User: The target is an N-acetyltransferase from Paenibacillus.

Target sequence: MMRQIPLDDVQAVLELLALQTTAYLVEAGLIGYKDIPPLRDSPLTLRCSKETFTGYYVNDREEGREELAGAIAWEEKGTELTITRMMVHSRHFRQGIASALIRHALTTNPQAGRFVVSTGEANLPAVRLYEKFGFHRTGKRTIAPSIALVTFEKIRGIQ

Starting minibinder: MDISNLSKKQRKKFLKKYKKEERAMKKLTKLAKEVAEFLIEEIGDEEETEKQLDKFVKKFLKNLGEEHEEFIEELKKEQ

Structure prediction before any mutation:
Amino acid sequence: MMRQIPLDDVQAVLELLALQTTAYLVEAGLIGYKDIPPLRDSPLTLRCSKETFTGYYVNDREEGREELAGAIAWEEKGTELTITRMMVHSRHFRQGIASALIRHALTTNPQAGRFVVSTGEANLPAVRLYEKFGFHRTGKRTIAPSIALVTFEKIRGIQ
Amino acid sequence: MDISNLSKKQRKKFLKKYKKEERAMKKLTKLAKEVAEFLIEEIGDEEETEKQLDKFVKKFLKNLGEEHEEFIEELKKEQ
């Protein structure tokens, strides 16, 4: 079940921050701790954010409530939509959650004519995922000696 | 929240809280990494490490959230 995360609800924001912190540390592993741009997020930064966050929730049978398993965030400027964040909890990997979140962003924003996203060049799973959804590379930027970002773009109605 | 509507005094308090929360999140990340490294070395069980890391992160964030709500309520009273 997917729904927008209310950024003025501190409990929703804490759940999002827990997902972000845990998913990064587990996914990146303990061996390759890198810069963590999203780790500057706090309840106040999210409360003031202009991003739209959508959460993917799964049913927790044991507690009878939903668990946030993944999230996608975007920001709109005119008819351009930039995907700014994508995260899935490691215990929910390989359940199609990332694909569902991307599909949701593409289908629920009919006003967007252009979608943009950047990811680390070495993040091959993310690169392949965006290409699967019809994004194509439009740029590459070296941001540190061994780190490059690749930018992807999708134009609505071409693919 | 639109901070442009805050008074000069309220903006100063907001910036102070913003920096405090930023420091708390940096501390969380550092401690969470140290906790994860310790658990991997001591028990070697990735599933159990993930569970314990989850608990630590959520407990840390609960305290932060309480302080955040108190700040928001105080800020609203000054408007």
């Amino acid at each position: 079940m997917m729904r927008q995360i209310p950024l003025d609800d501190v409990q929703a924001v804490l759940e999002l921050l827990a997902l972000q912190t845990t998913a990064y540390l587990v996914e990146a592993g303990l061996i390759g701790y890198k810069d963590i741009p999203p780790l500057r997020d706090s309840p106040l930064t999210l409360r003031c954010s202009k991003e739209t966050f959508t959460g993917y929730y799964v049913n927790d049978r044991e507690e009878g409530r939903e668990e946030l398993a993944g999230a996608i965030a975007w920001e709109e400027k005119g008819t351009e939509l930039t995907i700014t964040r994508m995260m899935v909890h490691s215990r929910h990997f390989r359940q199609g959650i990332a694909s569902a979140l991307i599909r949701h962003a593409l289908t629920t924003n009919p006003q967007a004519g252009r979608f943009v996203v950047s990811t680390g060049e070495a993040n091959l799973p993310a690169v392949r995922l965006y290409e699967k959804f019809g994004f194509h590379r439009t740029g590459k930027r070296t941001i540190a000696p061994s780190i490059a970002l690749v930018t992807f773009e999708k134009i609505r109605g071409i693919q | 929240m639109d901070i442009s509507n805050l008074s000069k005094k309220q903006r100063k308090k907001f910036l102070k809280k913003y920096k405090k929360e930023e420091r708390a999140m940096k501390k969380l990340t550092k401690l969470a990494k140290e906790v994860a490294e310790f658990l991997i070395e001591e028990i070697g069980d990735e599933e159990e490490t993930e569970k314990q890391l989850d608990k630590f992160v959520k407990k840390f964030l609960k305290n932060l959230g309480e302080e955040h709500e108190e700040f928001i309520e105080e800020l609203k009273k000054e408007q």

All structures here are computed, and so is every verdict on whether a swap helps binding; nothing is measured.

Imagine a variant of this binder with leucine in place of Tyr18 and phenylalanine in place of Thr29. How would its affinity compare?

Advisor: Predicted affinity is far lower. In the starting design, both residues lie in the binder's first helix, Tyr18 against the target's Thr45 and Thr29 against its Tyr33. The variant has no reliable placement on the target, and either swap could be responsible.

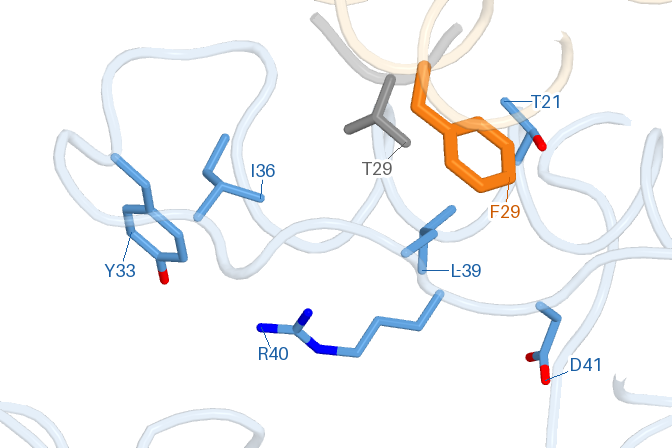
Phenylalanine in place of Thr29 near the target's Thr21, Tyr33 and Leu39, with the old side chain gray, the new one orange and target residues blue. Only one of the repeated predictions is pictured each time, with dashes for its possible hydrogen bonds; some don't hold up in repeat predictions, and the text doesn't count them.

User: True or false: aspartate in place of Met25, with valine in place of Lys33, binds less tightly than the incumbent, the best design so far.

Advisor: False; predicted binding is roughly equal. In the first helix, Met25 rests on the target's Leu17 and Ser42, while Lys33 only grazes its Leu25, Leu30 and Tyr33. Neither replacement keeps a lasting contact, and the binder sits differently, so the tie does not show that aspartate suits methionine's spot. The starting design stays.

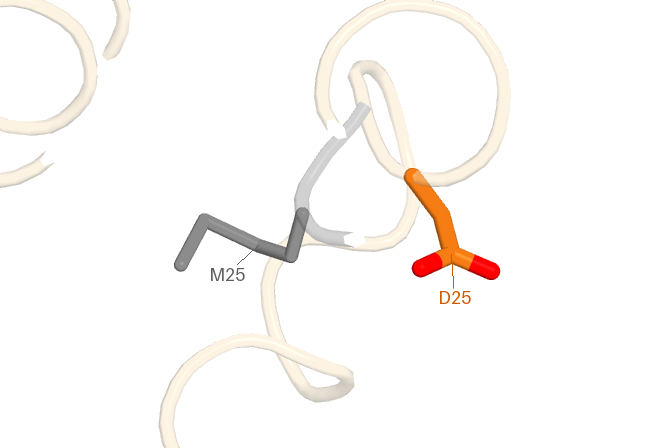
Aspartate in place of Met25, with the old binder laid onto the new pose and no target residue close enough to draw.

User: Statement: leucine in place of Tyr18, alone, would impair recognition of the target. True?

Advisor: True, predicted recognition is severely impaired. Tyr18 lies against the target's Thr45, and with leucine no dependable complex emerges. The shorter side chain may lack the ring's reach, and this swap could by itself account for the first variant's drop.

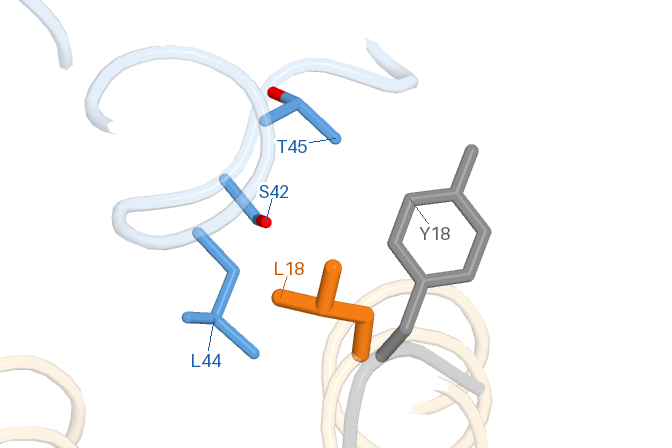
Leucine in place of Tyr18, laid onto the earlier pose beside the target's Ser42, Leu44 and Thr45.

User: Would isoleucine in place of Leu61 tighten or loosen the grip?

Advisor: Loosen it greatly, in the prediction. Leu61, in the binder's second helix, nestles against Leu14, Leu17 and Ala18 on a target helix. With isoleucine, no convincing pose is found. It is just as hydrophobic but branches nearer the backbone, which suggests that this patch is particular about shape.

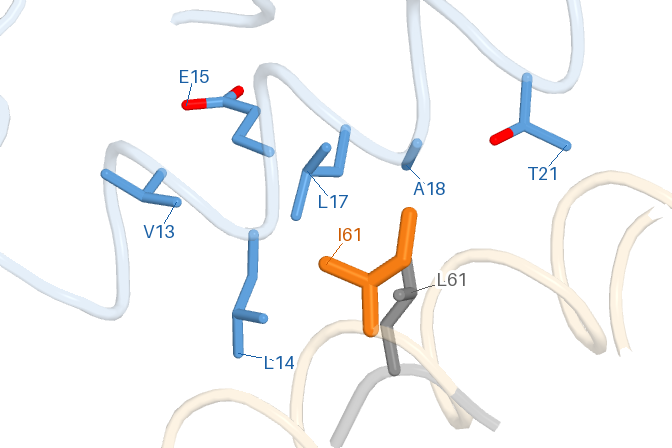
Isoleucine in place of Leu61, laid onto the earlier pose near the target's Leu14, Leu17 and Ala18.

User: Explain whether leucine in place of Tyr18, with serine in place of Glu50, gains or loses affinity.

Advisor: It loses a great deal of predicted affinity. The incumbent has Tyr18 on the target's Thr45 and Glu50, in the second helix, hydrogen-bonded to the target's Ser90. The variant cannot be placed reliably. Since the leucine does comparable harm alone, this says little about serine.

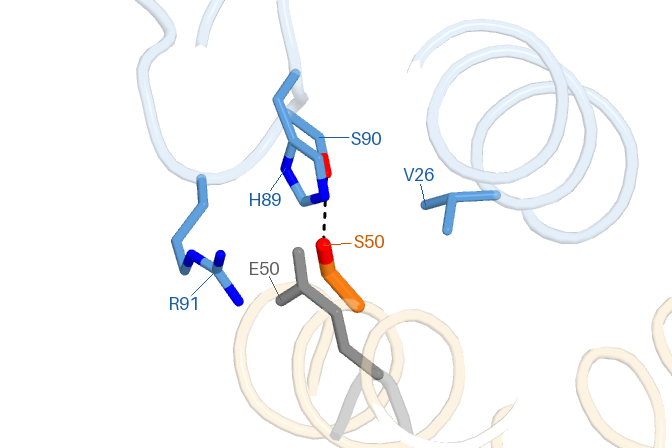
Serine in place of Glu50, with the target's His89, Ser90 and Arg91.

User: Should I prioritize serine in place of Glu50, on its own, when choosing binders to make?

Advisor: Yes; predicted binding rises sharply. Glutamate's hydrogen bond to the target's Ser90 gives way to serine bonding with and lying against Arg91. Elsewhere, the binder's Thr29 comes to rest on the target's Tyr24. A short polar side chain may let the helix settle closer to this target loop. This variant becomes the incumbent.

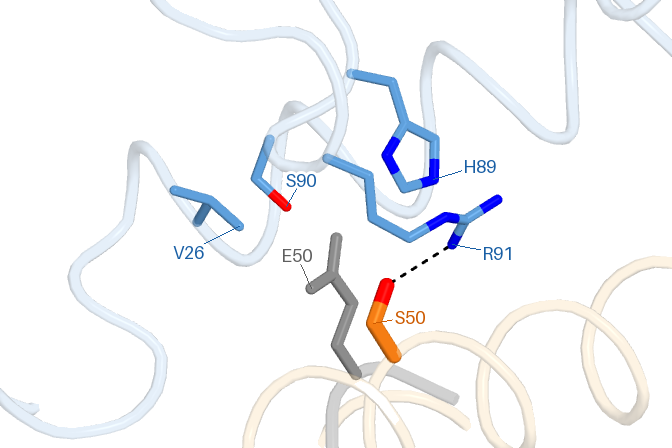
Serine in place of Glu50, beside the target's Val26, His89, Ser90 and Arg91.

User: Imagine the new incumbent with tryptophan in place of Asp54. How would its affinity compare?

Advisor: Predicted affinity is lower. Asp54, a helical turn from Ser50, hydrogen-bonds to the target's His89 and forms a salt bridge with its Arg91. Tryptophan holds no lasting contact, and the binder shifts. A bulky, neutral ring probably cannot stand in for a compact acid facing arginine.

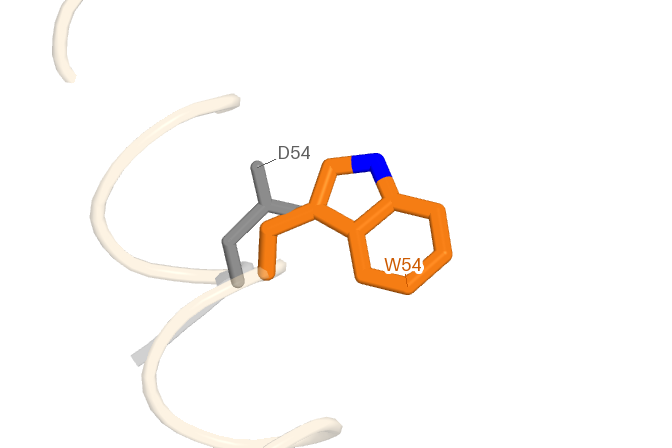
Tryptophan in place of Asp54, with the old binder laid onto the new pose and no target residue within drawing range.

User: True or false: proline in place of Glu46, with valine in place of Leu64, binds less tightly than the incumbent.

Advisor: False; it is predicted to bind more tightly. Position 46, near the start of the second helix, has no persistent target contact before or after, and Val64 sits on the target's Pro43 as leucine did. The binder's Lys33 gains packing on the target's Tyr33, and Leu61 on its Leu14, while Phe71 leaves its Leu44. Proline may steady the helix's start, or valine may fit more snugly, but neither is tested alone. Both carry forward in the new incumbent.

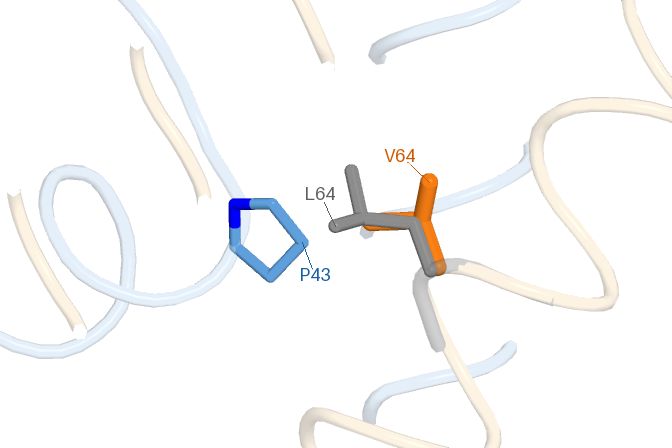
Valine in place of Leu64, next to the target's Pro43.

User: Statement: valine in place of both Met25 and Thr29 would impair recognition. True?

Advisor: True, and the predicted loss is large. Met25 lies on the target's Leu17 and Ser42, and Thr29 on its Tyr24, whereas the valines merely brush the surface. The binder's Met1 also loses its backbone hydrogen bond and packing with the target's Arg47, and Ser50 its bond to Arg91. Methionine's reach may be missed in this pose, though the swaps cannot be separated.

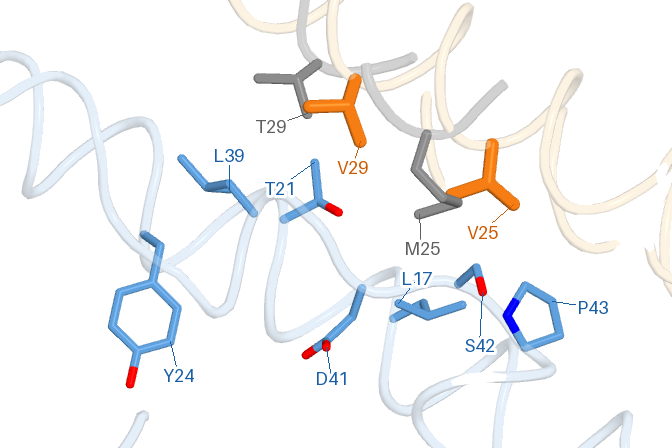
Valine in place of Met25 and Thr29, near the target's Leu17, Tyr24, Ser42 and Pro43.

User: Would tyrosine in place of Glu21, with isoleucine in place of Leu61, tighten or loosen the grip?

Advisor: Loosen it drastically, by prediction. Glu21, in the first helix, packs along the target's Ser42, Pro43 and Leu44, hydrogen-bonding to Ser42 and the Leu44 backbone. Leu61 covers the target's Leu14, Leu17 and Ala18. No trustworthy pose remains. Tyrosine would struggle to copy those bonds, but the isoleucine was damaging alone earlier, so tyrosine's share is unknown.

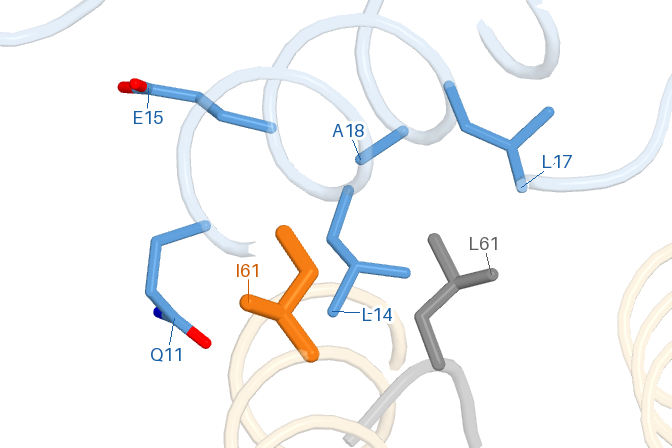
Isoleucine in place of Leu61, with the target's Leu14, Leu17 and Ala18.

User: Explain whether arginine in place of Ala36 gains or loses affinity.

Advisor: It loses predicted affinity. Ala36, late in the first helix, just skims the target's Leu25. Arginine finds no stable partner, and the binder adopts another pose. A long, charged side chain may be awkward beside that leucine, though so faint a contact explains little.

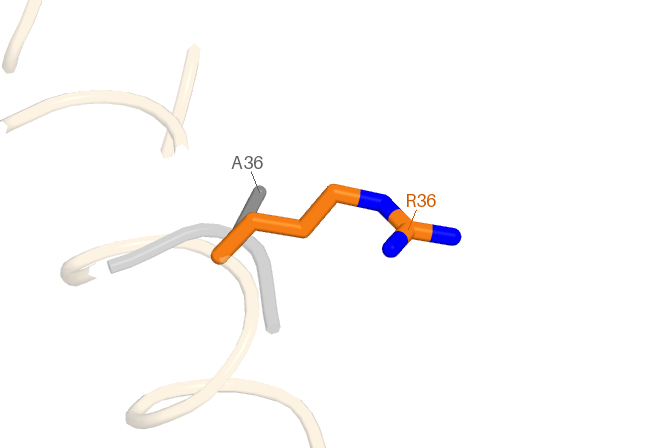
Arginine in place of Ala36, with the old binder laid onto the new pose and no target residue near enough to show.

User: Should I prioritize phenylalanine in place of both Leu28 and Lys58?

Advisor: No; predicted binding falls steeply. In the first helix, Phe28 keeps leucine's contact with the target's Thr21. In the second, Phe58 presses on the target's Ala18, which lysine hardly reached. Other contacts appear, including the binder's Glu47 on the target's Arg91, but Ser50 loses its bond to that arginine, and Thr29 and Lys33 leave the target's Tyr24 and Tyr33. The added bulk may pry the helices out of position, though which ring matters is unclear.

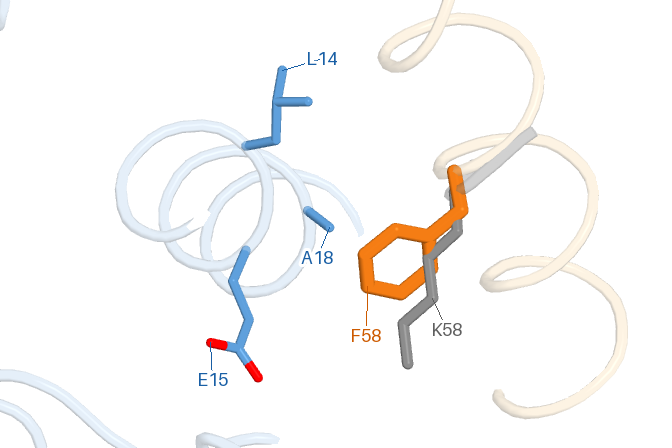
Phenylalanine in place of Lys58, near the target's Leu14, Glu15 and Ala18.

User: Imagine a variant differing only by tyrosine in place of His68. How would its affinity compare?

Advisor: Predicted affinity is much lower. His68, in the second helix, fits among the target's Val10, Pro43 and Leu44 and hydrogen-bonds to its Arg47. With tyrosine, the binder has no credible placement. The longer side chain probably overfills a site where histidine can both pack and bond.

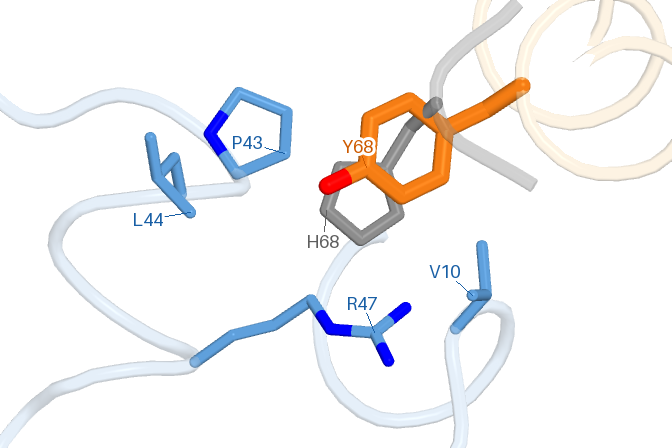
Tyrosine in place of His68, with the target's Val10, Pro43, Leu44 and Arg47.

User: True or false: phenylalanine in place of Thr29, alone, binds less tightly than the incumbent.

Advisor: False; modelled binding is about equal. The ring keeps threonine's contact with the target's Tyr24 and adds its Thr21 and Leu39, while the binder's Lys33 slips off the target's Tyr33. There seems to be room here, but broader contact brings no net gain, and the incumbent stays.

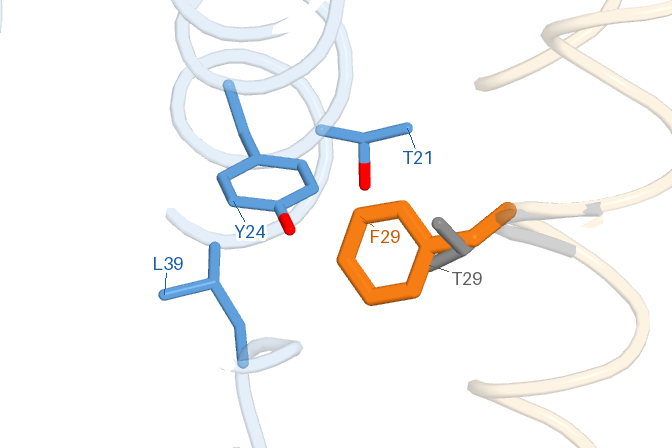
Phenylalanine in place of Thr29, beside the target's Thr21, Tyr24 and Leu39.

User: Statement: glutamine in place of Lys17 would impair recognition. True?

Advisor: Not true; predicted recognition holds steady. Both side chains lean from the first helix onto the target's Leu44, so the contact probably needs their carbon stems more than a charge. The binder's Phe71 regains Leu44, and Lys33 loses the target's Tyr33. Lysine is kept.

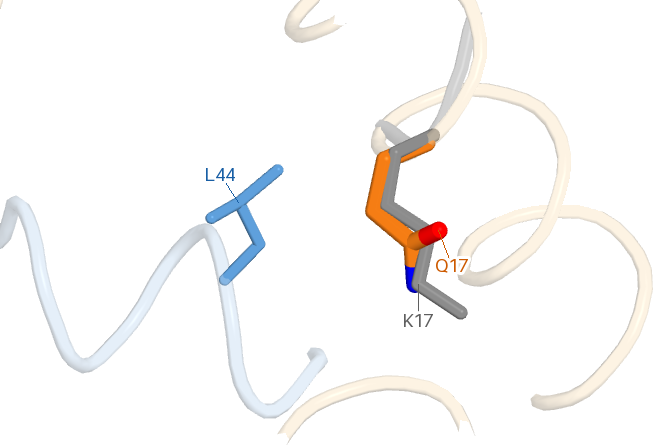
Glutamine in place of Lys17, next to the target's Leu44.

User: On the present incumbent, would leucine in place of Tyr18 tighten or loosen the grip?

Advisor: Likely neither, in the prediction. Tyrosine's contact with the target's Thr45 is traded for leucine's with Leu44, which the binder's Phe71 also meets. His68 loses its bond to the target's Arg47, and the binder's Lys76 approaches that like charge. This swap was very costly in the starting design, so perhaps the improved interface now depends less on the ring. Tyrosine stays.

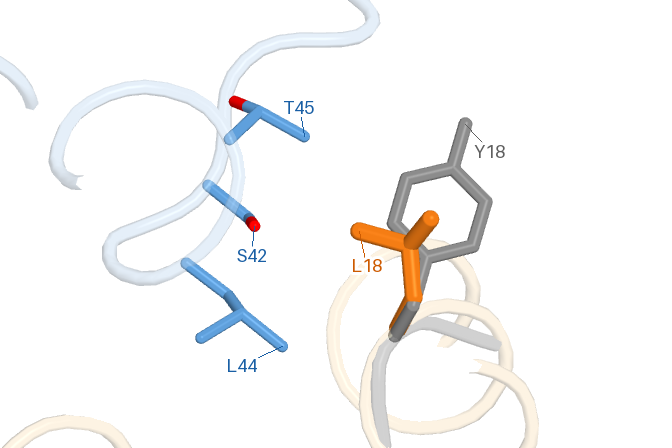
Leucine in place of Tyr18, laid beside the target's Ser42, Leu44 and Thr45.

User: Explain whether glutamine in place of Lys17, with phenylalanine in place of Thr29, gains or loses affinity.

Advisor: Neither; predicted affinity is essentially conserved, as with each swap separately. Gln17 stays on the target's Leu44, and Phe29 extends from its Tyr24 to Leu25, Ile36 and Pro38. The binder's Lys33 exchanges packing on the target's Tyr33 for a hydrogen bond to the target's Lys34 backbone, and Asp54 gains a bond to its Thr22. These shifts appear to balance out, leaving the incumbent in place.

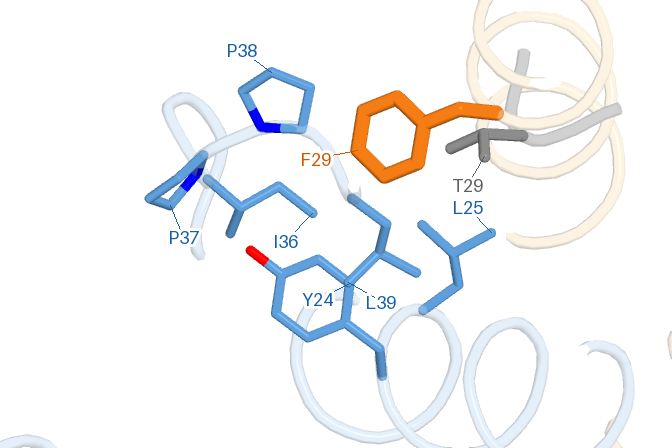
Phenylalanine in place of Thr29, near the target's Tyr24, Leu25, Ile36 and Pro38.

User: Which design is best overall, and what does this target want from a binder?

Advisor: The best carries proline in place of Glu46, serine in place of Glu50 and valine in place of Leu64. It is predicted to bind far better than the starting design, with a confidently modelled interface.

Final sequence: MDISNLSKKQRKKFLKKYKKEERAMKKLTKLAKEVAEFLIEEIGDPEETSKQLDKFVKKFLKNVGEEHEEFIEELKKEQ

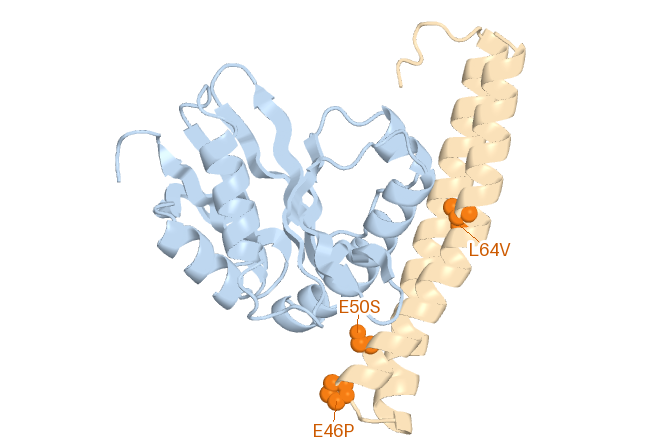
The whole final complex, with the target pale blue, the binder pale orange and the side chains that differ from the start as orange spheres.

The predictions favor closely fitting side chains along the binder's second helix: leucine at 61 on the target's Leu14, Leu17 and Ala18, and histidine at 68 between its Val10, Pro43, Leu44 and Arg47. Facing the target's His89 and Arg91, they favor a small polar serine at 50, the clearest single gain, and an acidic aspartate at 54. Pro46 and Val64 are supported only as a pair.

On the first helix, they favor keeping Glu21 for its hydrogen bonds and Met25 for its reach, although neither is changed alone. Binder positions 17 and 29 tolerate glutamine and phenylalanine without benefit. Tyrosine is the safer choice at 18, where leucine is tolerated only in the improved design.

They argue against isoleucine at 61, tyrosine at 68, tryptophan at 54 and arginine at 36, and against paired valines at 25 and 29 or paired phenylalanines at 28 and 58. Throughout, the predictions favor fit and well-placed polar groups over added bulk.